# Nanobody design against a phospholipid transport system substrate-binding protein

Target, from Methylobacteriaceae: MRLNRRTLLAAAAVLALLGSPRDLRAAEDPAVAPVTKLYAKFEEALKNGAGDLKTRLATVGDTLAATFDTKAMVATAVGPKWKTFKPEQQAALTEAFGTYFVTLYANRLSQAAGGKFEIKPQSETRGPNRVVSTRVSNKDGDDSDVDYVVNADNRVQDVLLNGNVSEVASMRAGFAEPLKTGGADGLLKFMRERTDGMLAKGTK

Starting nanobody, numbered sequentially rather than by an antibody scheme: DVQLQESGGGLVQAGGSLRLSCAASGSIDSLYTVGWWRQAPGKEREFVARIFFKIVKVLADSVKGRFTISIDSAENTLALQMNRLKPEDTAVYYCFAEDKTFYWGQGTQVTVSS

The two are predicted to dock like this:
Amino acid sequence: MRLNRRTLLAAAAVLALLGSPRDLRAAEDPAVAPVTKLYAKFEEALKNGAGDLKTRLATVGDTLAATFDTKAMVATAVGPKWKTFKPEQQAALTEAFGTYFVTLYANRLSQAAGGKFEIKPQSETRGPNRVVSTRVSNKDGDDSDVDYVVNADNRVQDVLLNGNVSEVASMRAGFAEPLKTGGADGLLKFMRERTDGMLAKGTK
Amino acid sequence: DVQLQESGGGLVQAGGSLRLSCAASGSIDSLYTVGWWRQAPGKEREFVARIFFKIVKVLADSVKGRFTISIDSAENTLALQMNRLKPEDTAVYYCFAEDKTFYWGQGTQVTVSS
């Protein structure tokens, strides 16, 4: 075996280019790395077709939970009422949202079966956050731009569909009625019923 | 309703270990999520660890590599093994469970002395 100048230069260039637009490997951009891990798990879950929801959860669930800042997401989706909830209510909502969100994304993942995942190797700055641009296609050739808003802790706190539709803003719209009618307990019930619904139907 | 009973708290020297246990009145295997949160004096309650659907384990960054979470289905208990304890781990530790709603235990005090 030989180490040559290309091997040594590539290793040095990768280390020297962390945070640089010239390196195509995800490991050198800290904001991209969690998305690369996430998509590797998504591809693993889909390599033999979509499977069922529980199988996808077993494959991707821990990576989804580690990648997404679900506490930040649910607090934003609730909005100003979040500060009015007791600490134990905030904890319960964070846990219920984590379960709901992981189940939601594992459920949706079936739509990408037979498709592919592409990640732009350098993130872009957006205020205090980084944006990681990706493209997801399905087997029929339909593709979507999926952008991840990555915070300073290198965790995803929002997803932008086709460049402008915030997942967290969409969830806030959906959370409005249960919050209005039942406060924290109403939202807990709403998320549990949606999670149960997905699990009951998640044979695809 | 699910009732939760914590045990195993106490005083321990820094660098030591404790094992917390949480017994559930219903089948722990049927719950969506079981886990632990903690609250230090004057601080917000914070996530420590969870298992959901019996298969996905998540630990807070501050405890990764030191704490282990597990279910004993035969004993119908949730456990938190806490190793290499630091004074910063001093808190009341709450067991929680999620099914159709959320249940909390009464909490158990863990005190880590220097």
């Amino acid at each position: 075996m030989r180490l040559n100048r290309r091997t040594l230069l590539a290793a040095a260039a990768v280390l020297a280019l962390l945070g640089s637009p010239r390196d195509l490997r995800a490991a050198e951009d800290p904001a991209v790395a969690p998305v690369t891990k996430l998509y590797a798990k998504f591809e693993e879950a889909l390599k033999n077709g979509a499977g069922d929801l529980k199988t996808r959860l077993a494959t991707v669930g821990d990576t989804l939970a580690a990648t997404f800042d679900t506490k930040a997401m649910v607090a934003t989706a609730v909005g100003p009422k979040w500060k009015t909830f007791k600490p134990e209510q905030q904890a319960a909502l964070t846990e219920a949202f984590g379960t709901y969100f992981v189940t939601l994304y594992a459920n949706r993942l079936s739509q990408a079966a037979g498709g592919k995942f592409e990640i732009k190797p350098q993130s872009e700055t957006r205020g205090p956050n980084r944006v990681v641009s990706t493209r997801v296609s399905n087997k029929d050739g339909d593709d979507s731009d999926v952008d991840y808003v990555v915070n300073a802790d290198n965790r995803v706190q929002d997803v932008l569909l086709n460049g402008n539709v915030s997942e967290v803003a969409s969830m806030r719209a959906g959370f409005a009625e249960p919050l209005k009618t039942g406060g924290a307990d109403g939202l807990l019930k709403f998320m549990r019923e949606r999670t149960d619904g997905m699990l009951a139907k998640g044979t695809k | 309703d699910v009732q939760l009973q914590e045990s195993g708290g106490g005083l321990v020297q820094a660098g030591g270990s404790l094992r917390l246990s949480c017994a559930a009145s219903g089948s722990i295997d049927s719950l969506y999520t079981v886990g632990w949160w903690r609250q230090a004096p004057g601080k917000e309650r914070e996530f420590v660890a969870r298992i959901f659907f019996k298969i996905v384990k998540v630990l807070a960054d501050s405890v990764k590599g030191r704490f282990t979470i597990s279910i004993d289905s035969a004993e119908n208990t949730l456990a938190l093994q806490m190793n290499r304890l630091k004074p910063e781990d001093t808190a009341v530790y709450y067991c929680f469970a999620e099914d159709k709603t959320f249940y909390w235990g009464q909490g158990t005090q863990v005190t880590v002395s220097s």

All structures and binding effects here are model predictions, and experiments might show otherwise.

## Candidate 1

Are the nanobody edits Tyr32 to Phe and Phe96 to Met predicted to make a stronger or weaker binder than the starting design?

Result: Much weaker, by prediction, with no reliable pose. Tyr32 in CDR1 originally hydrogen-bonds to target Asp196, which Phe cannot do, and Phe96 in CDR3 rests against target Glu95. Either edit could be responsible.

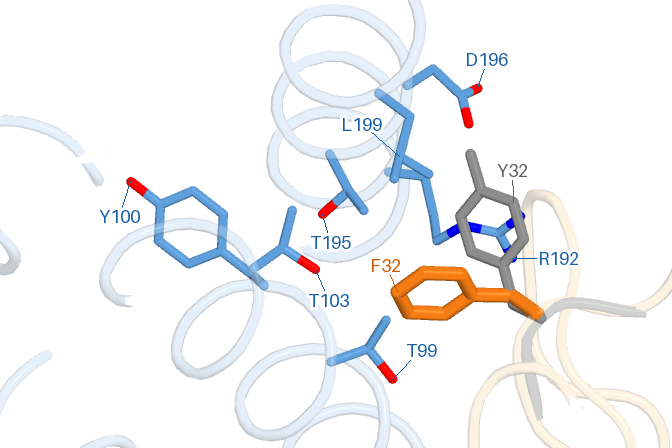
Tyr32 to Phe (old side chain gray, new orange) near target Thr195, Asp196 and Leu199 (blue). Dashes in these pictures mark polar contacts in a single prediction; a bond that most other predictions lack is treated as absent in the text.

## Candidate 2

Compared with the running best, do Ile55 to Met and Asp99 to His improve modelled binding?

Result: No, predicted binding is on a par, so neither is kept. Met55 in CDR2 retains target Ala58 and also reaches Lys54. His99 in CDR3 preserves a backbone hydrogen bond to target Arg192, which may explain why this swap is tolerated.

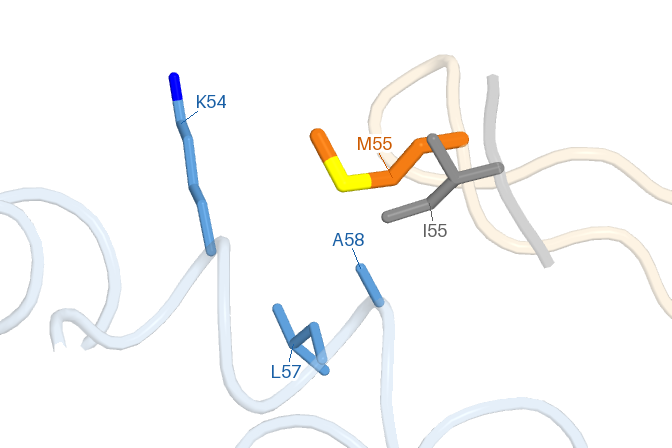
Ile55 to Met, with target Lys54, Leu57 and Ala58.

## Candidate 3

Would Phe53 to Ile and Lys100 to Asp be expected to raise or lower binding?

Result: They are predicted to lower it sharply, and no convincing complex emerges. Phe53 in CDR2 lies against target Leu57, Thr99 and Leu199, a largely nonpolar patch, while Lys100 in CDR3 only grazes target Arg192. The pair leaves the cause open.

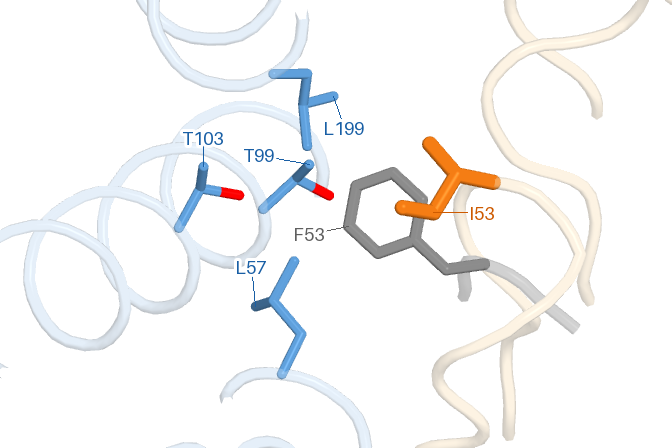
Phe53 to Ile, with target Leu57, Thr99 and Leu199.

## Candidate 4

Is the Tyr32 to Asn, Glu98 to Lys variant predicted to be a stronger or weaker binder?

Result: Far weaker in the model, which cannot place it confidently. Asn removes the ring that covers target Thr195, Asp196 and Leu199. Glu98 in CDR3 forms a salt bridge with target Arg192, which Lys might instead repel.

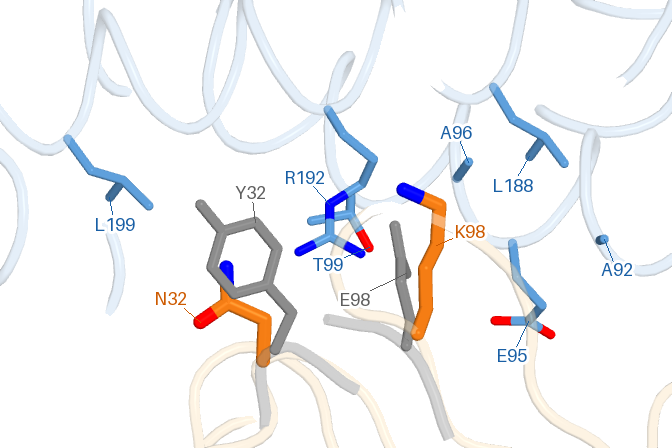
Tyr32 to Asn and Glu98 to Lys, with target Thr99, Arg192 and Leu199.

## Candidate 5

Does predicted binding improve with Arg50 to Asn and Phe96 to Tyr?

Result: No, computed binding declines steeply and the pose is uncertain. Both original residues touch target Glu95, Arg50 of CDR2 through a salt bridge. Neutral Asn cannot supply that charge, though the hydroxyl added at 96 could also matter.

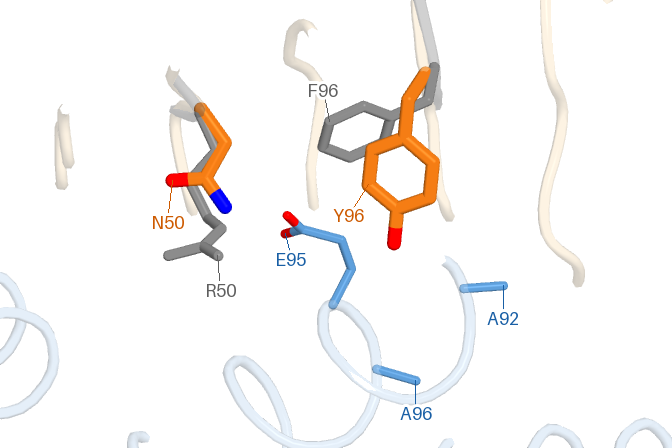
Arg50 to Asn and Phe96 to Tyr, with target Ala92, Glu95 and Ala96.

## Candidate 6

Are Tyr32 to Gln and Lys57 to Tyr expected to raise or lower binding?

Result: Lower it greatly, the prediction suggests, without a dependable pose. Gln can hydrogen-bond but lacks tyrosine's broad packing face. Lys57 in CDR2 only brushes target Asp62, yet its replacement may contribute too.

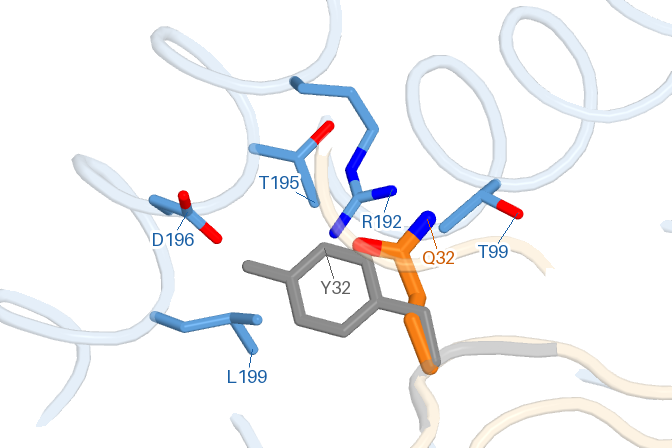
Tyr32 to Gln, with target Thr195, Asp196 and Leu199.

## Candidate 7

Are Tyr32 to Phe and Phe52 to Leu expected to give a stronger or weaker binder?

Result: A much weaker one is predicted, with no settled placement. The edits remove both the hydroxyl that bonds to target Asp196 and the CDR2 ring that meets target Val102, so their effects cannot be separated.

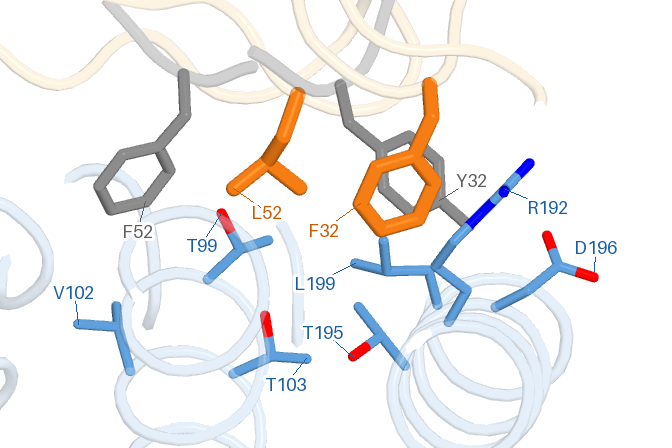
Tyr32 to Phe and Phe52 to Leu, with target Val102 and Asp196.

## Candidate 8

Does Lys100 to Asp alone improve predicted binding?

Result: No, modelled binding falls sharply and no trustworthy pose remains. This edit could therefore account for candidate 3 by itself. The contacts do not explain why: Lys100 scarcely meets target Arg192, whose charge might seem to suit Asp.

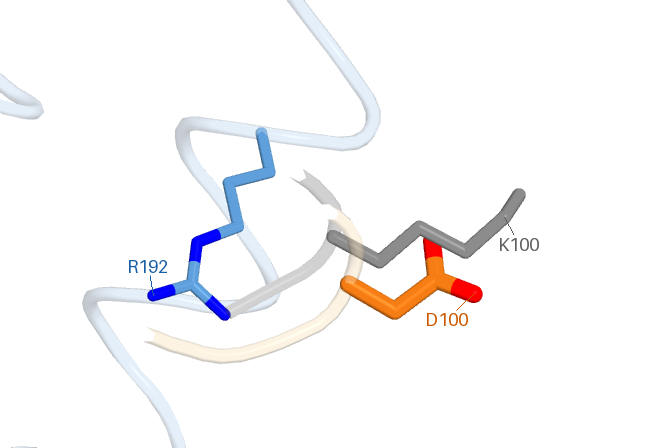
Lys100 to Asp, with target Arg192.

## Candidate 9

Would Lys100 to Thr and Phe102 to Met be expected to raise or lower binding?

Result: They are predicted to lower it a great deal, and the pose is again unreliable. Phe102 in CDR3 covers target Ala92, Glu95 and Ala96. Flexible Met may fit less well, but losing Lys100 is also a suspect.

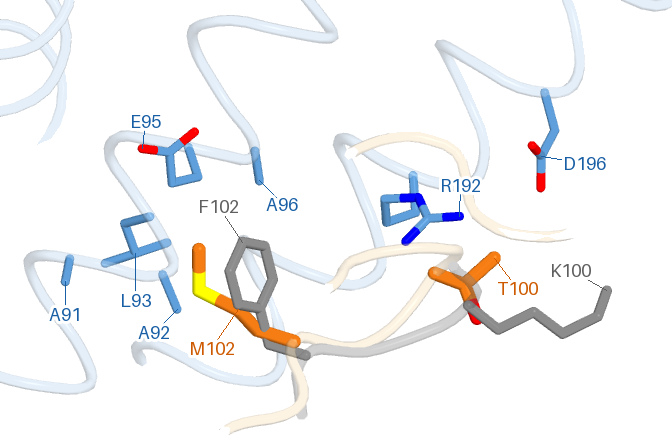
Lys100 to Thr and Phe102 to Met, with target Ala92, Glu95, Ala96 and Arg192.

## Candidate 10

Is the Glu98 to Phe variant predicted to be a stronger or weaker binder?

Result: Stronger, as computed, and it becomes the running best. Glu98 gives up its salt bridge to target Arg192 and hydrogen bond to Thr99, while the new ring packs against target Ala92, Glu95 and Ala96. Small alanines on a helix plausibly leave room for a flat, nonpolar group. Nearby, nanobody Thr33 switches its hydrogen bond from target Thr99 to Glu95, and Tyr32 gains one to the target's Arg192 backbone.

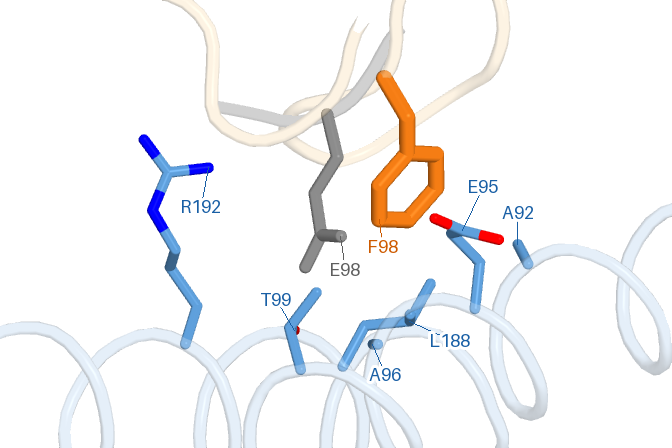
Glu98 to Phe, with target Ala92, Glu95, Ala96 and Arg192.

## Candidate 11

Compared with the running best, now carrying Phe98, do Thr33 to Ser and Phe53 to Leu improve modelled binding?

Result: Yes, predicted binding improves, and both carry forward. Ser33 in CDR1 keeps the hydrogen bond to target Glu95 and also nestles against it. Leu53 retains target Thr99 and Leu199 but loses Thr195. Smaller side chains may fit more comfortably, though neither edit can be credited alone.

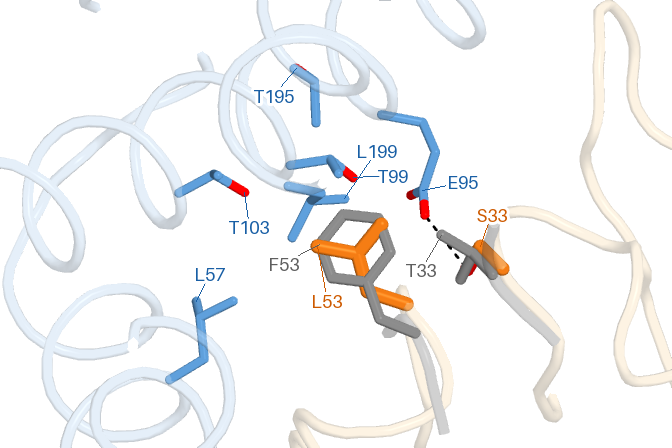
Thr33 to Ser and Phe53 to Leu, with target Glu95, Thr99 and Leu199.

## Candidate 12

Would Val58 to Ser and Phe102 to Leu be expected to raise or lower binding?

Result: Raise it greatly, the model indicates, making this the running best. Position 58 in CDR2 stays marginal, near target Ala65. Leu102 keeps target Ala91 and exchanges Glu95 for Ala92, a sensible nonpolar match. Nanobody Phe52 gains target Gly98, Phe96 gains target Glu95, and Lys57 forms a backbone hydrogen bond to target Asp62. The pair may let the whole surface seat better.

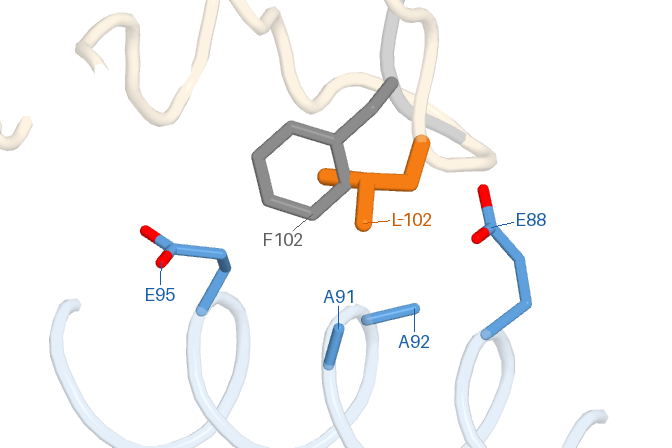
Phe102 to Leu, with target Ala91, Ala92 and Glu95.

## Candidate 13

Is Phe52 to Asn expected to make a stronger or weaker binder?

Result: Far weaker, by prediction, so Phe stays. Its ring lies across target Glu95, Gly98 and Thr99, which Asn only skims. Glycine exposes the helix backbone, probably suiting a broad ring. Nanobody Phe98 also loses contact with target Arg192.

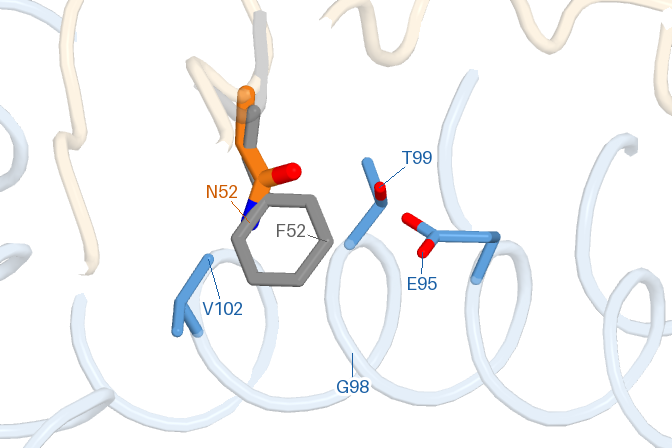
Phe52 to Asn, with target Glu95, Gly98 and Thr99.

## Candidate 14

Does Tyr32 to Phe on its own improve predicted binding?

Result: No, computed binding declines, and Tyr stays. Phe still packs on target Thr99 and Arg192 and adds Thr195, but loses the hydrogen bond to Asp196. The hydroxyl therefore seems useful, consistent with earlier edits here.

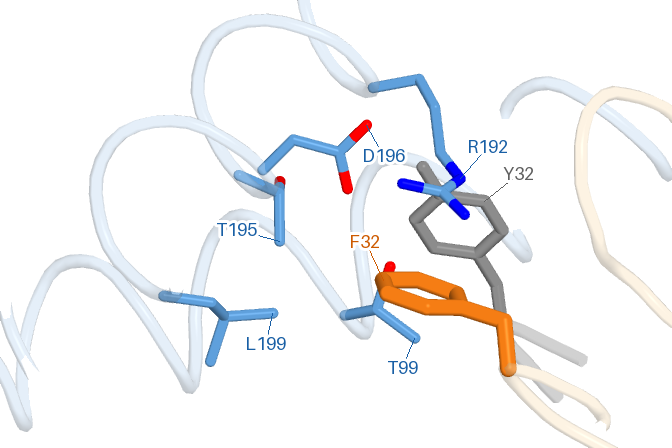
Tyr32 to Phe, with target Thr99, Arg192 and Asp196.

## Candidate 15

Is Phe96 to Trp expected to raise or lower binding?

Result: It is predicted to lower it substantially, so it is dropped. Trp still touches target Glu95, but nanobody Phe98 loses target Arg192. The larger ring may disturb its neighbor, although the contacts alone hardly explain so large a decline.

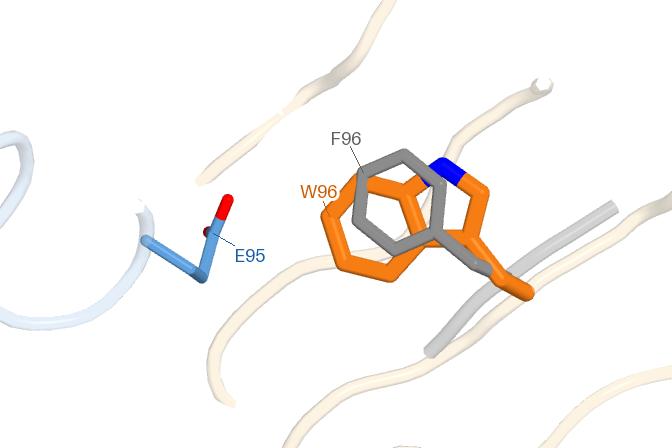
Phe96 to Trp, with target Glu95.

## Candidate 16

Is the Ser33 to Ala, Lys100 to Arg variant predicted to be a stronger or weaker binder?

Result: Much weaker in the model, and neither edit is kept. Ala cannot make serine's hydrogen bond to target Glu95, although framework Trp37 gains one. Lys100 by now packs on target Arg192, whereas Arg100 only grazes it and Leu188. Nanobody Phe98 loses that arginine too. Either edit may be responsible.

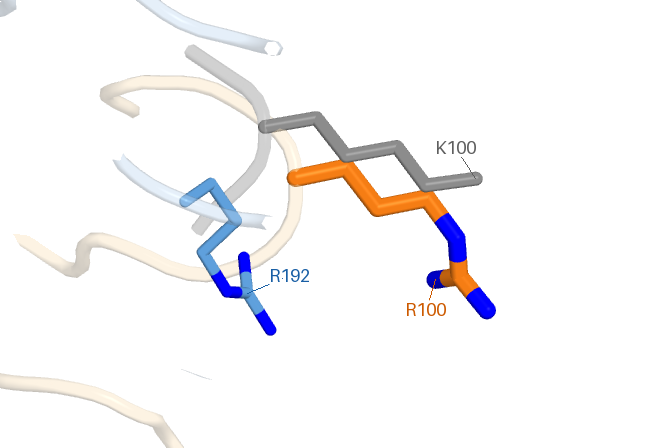
Lys100 to Arg, with target Arg192.

## What this target wants from a binder

The overall best is candidate 12, predicted to bind far better than the start, with a confidently modelled interface. It carries Thr33 to Ser, Phe53 to Leu, Val58 to Ser, Glu98 to Phe and Phe102 to Leu.

Final sequence: DVQLQESGGGLVQAGGSLRLSCAASGSIDSLYSVGWWRQAPGKEREFVARIFLKIVKSLADSVKGRFTISIDSAENTLALQMNRLKPEDTAVYYCFAFDKTLYWGQGTQVTVSS

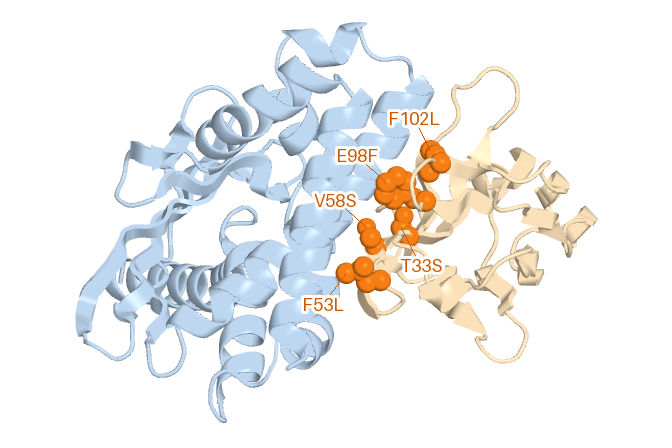
The final complex, target pale blue and nanobody pale orange, with side chains changed from the start as orange spheres.

The predictions favor nonpolar cover for the target's helices: Phe52 over target Gly98, Phe98 between target Ala96, Leu188 and Arg192, and Phe96 against target Glu95. Leucines suit position 53, by target Leu199, and position 102, by target Ala91 and Ala92, though each arrives with a second edit.

The favored design also keeps specific polar partners: Tyr32 for target Asp196, and Ser33's hydroxyl and Arg50's positive charge for target Glu95. Lys100 belongs beside target Arg192, as every candidate replacing it fares much worse in the model. Positions 55 and 99 appear more forgiving.

The predictions argue against removing the hydroxyl at 32, placing a small polar residue at 52, enlarging 96 to Trp or making 100 acidic. At 98, they prefer an aromatic ring even to a salt bridge.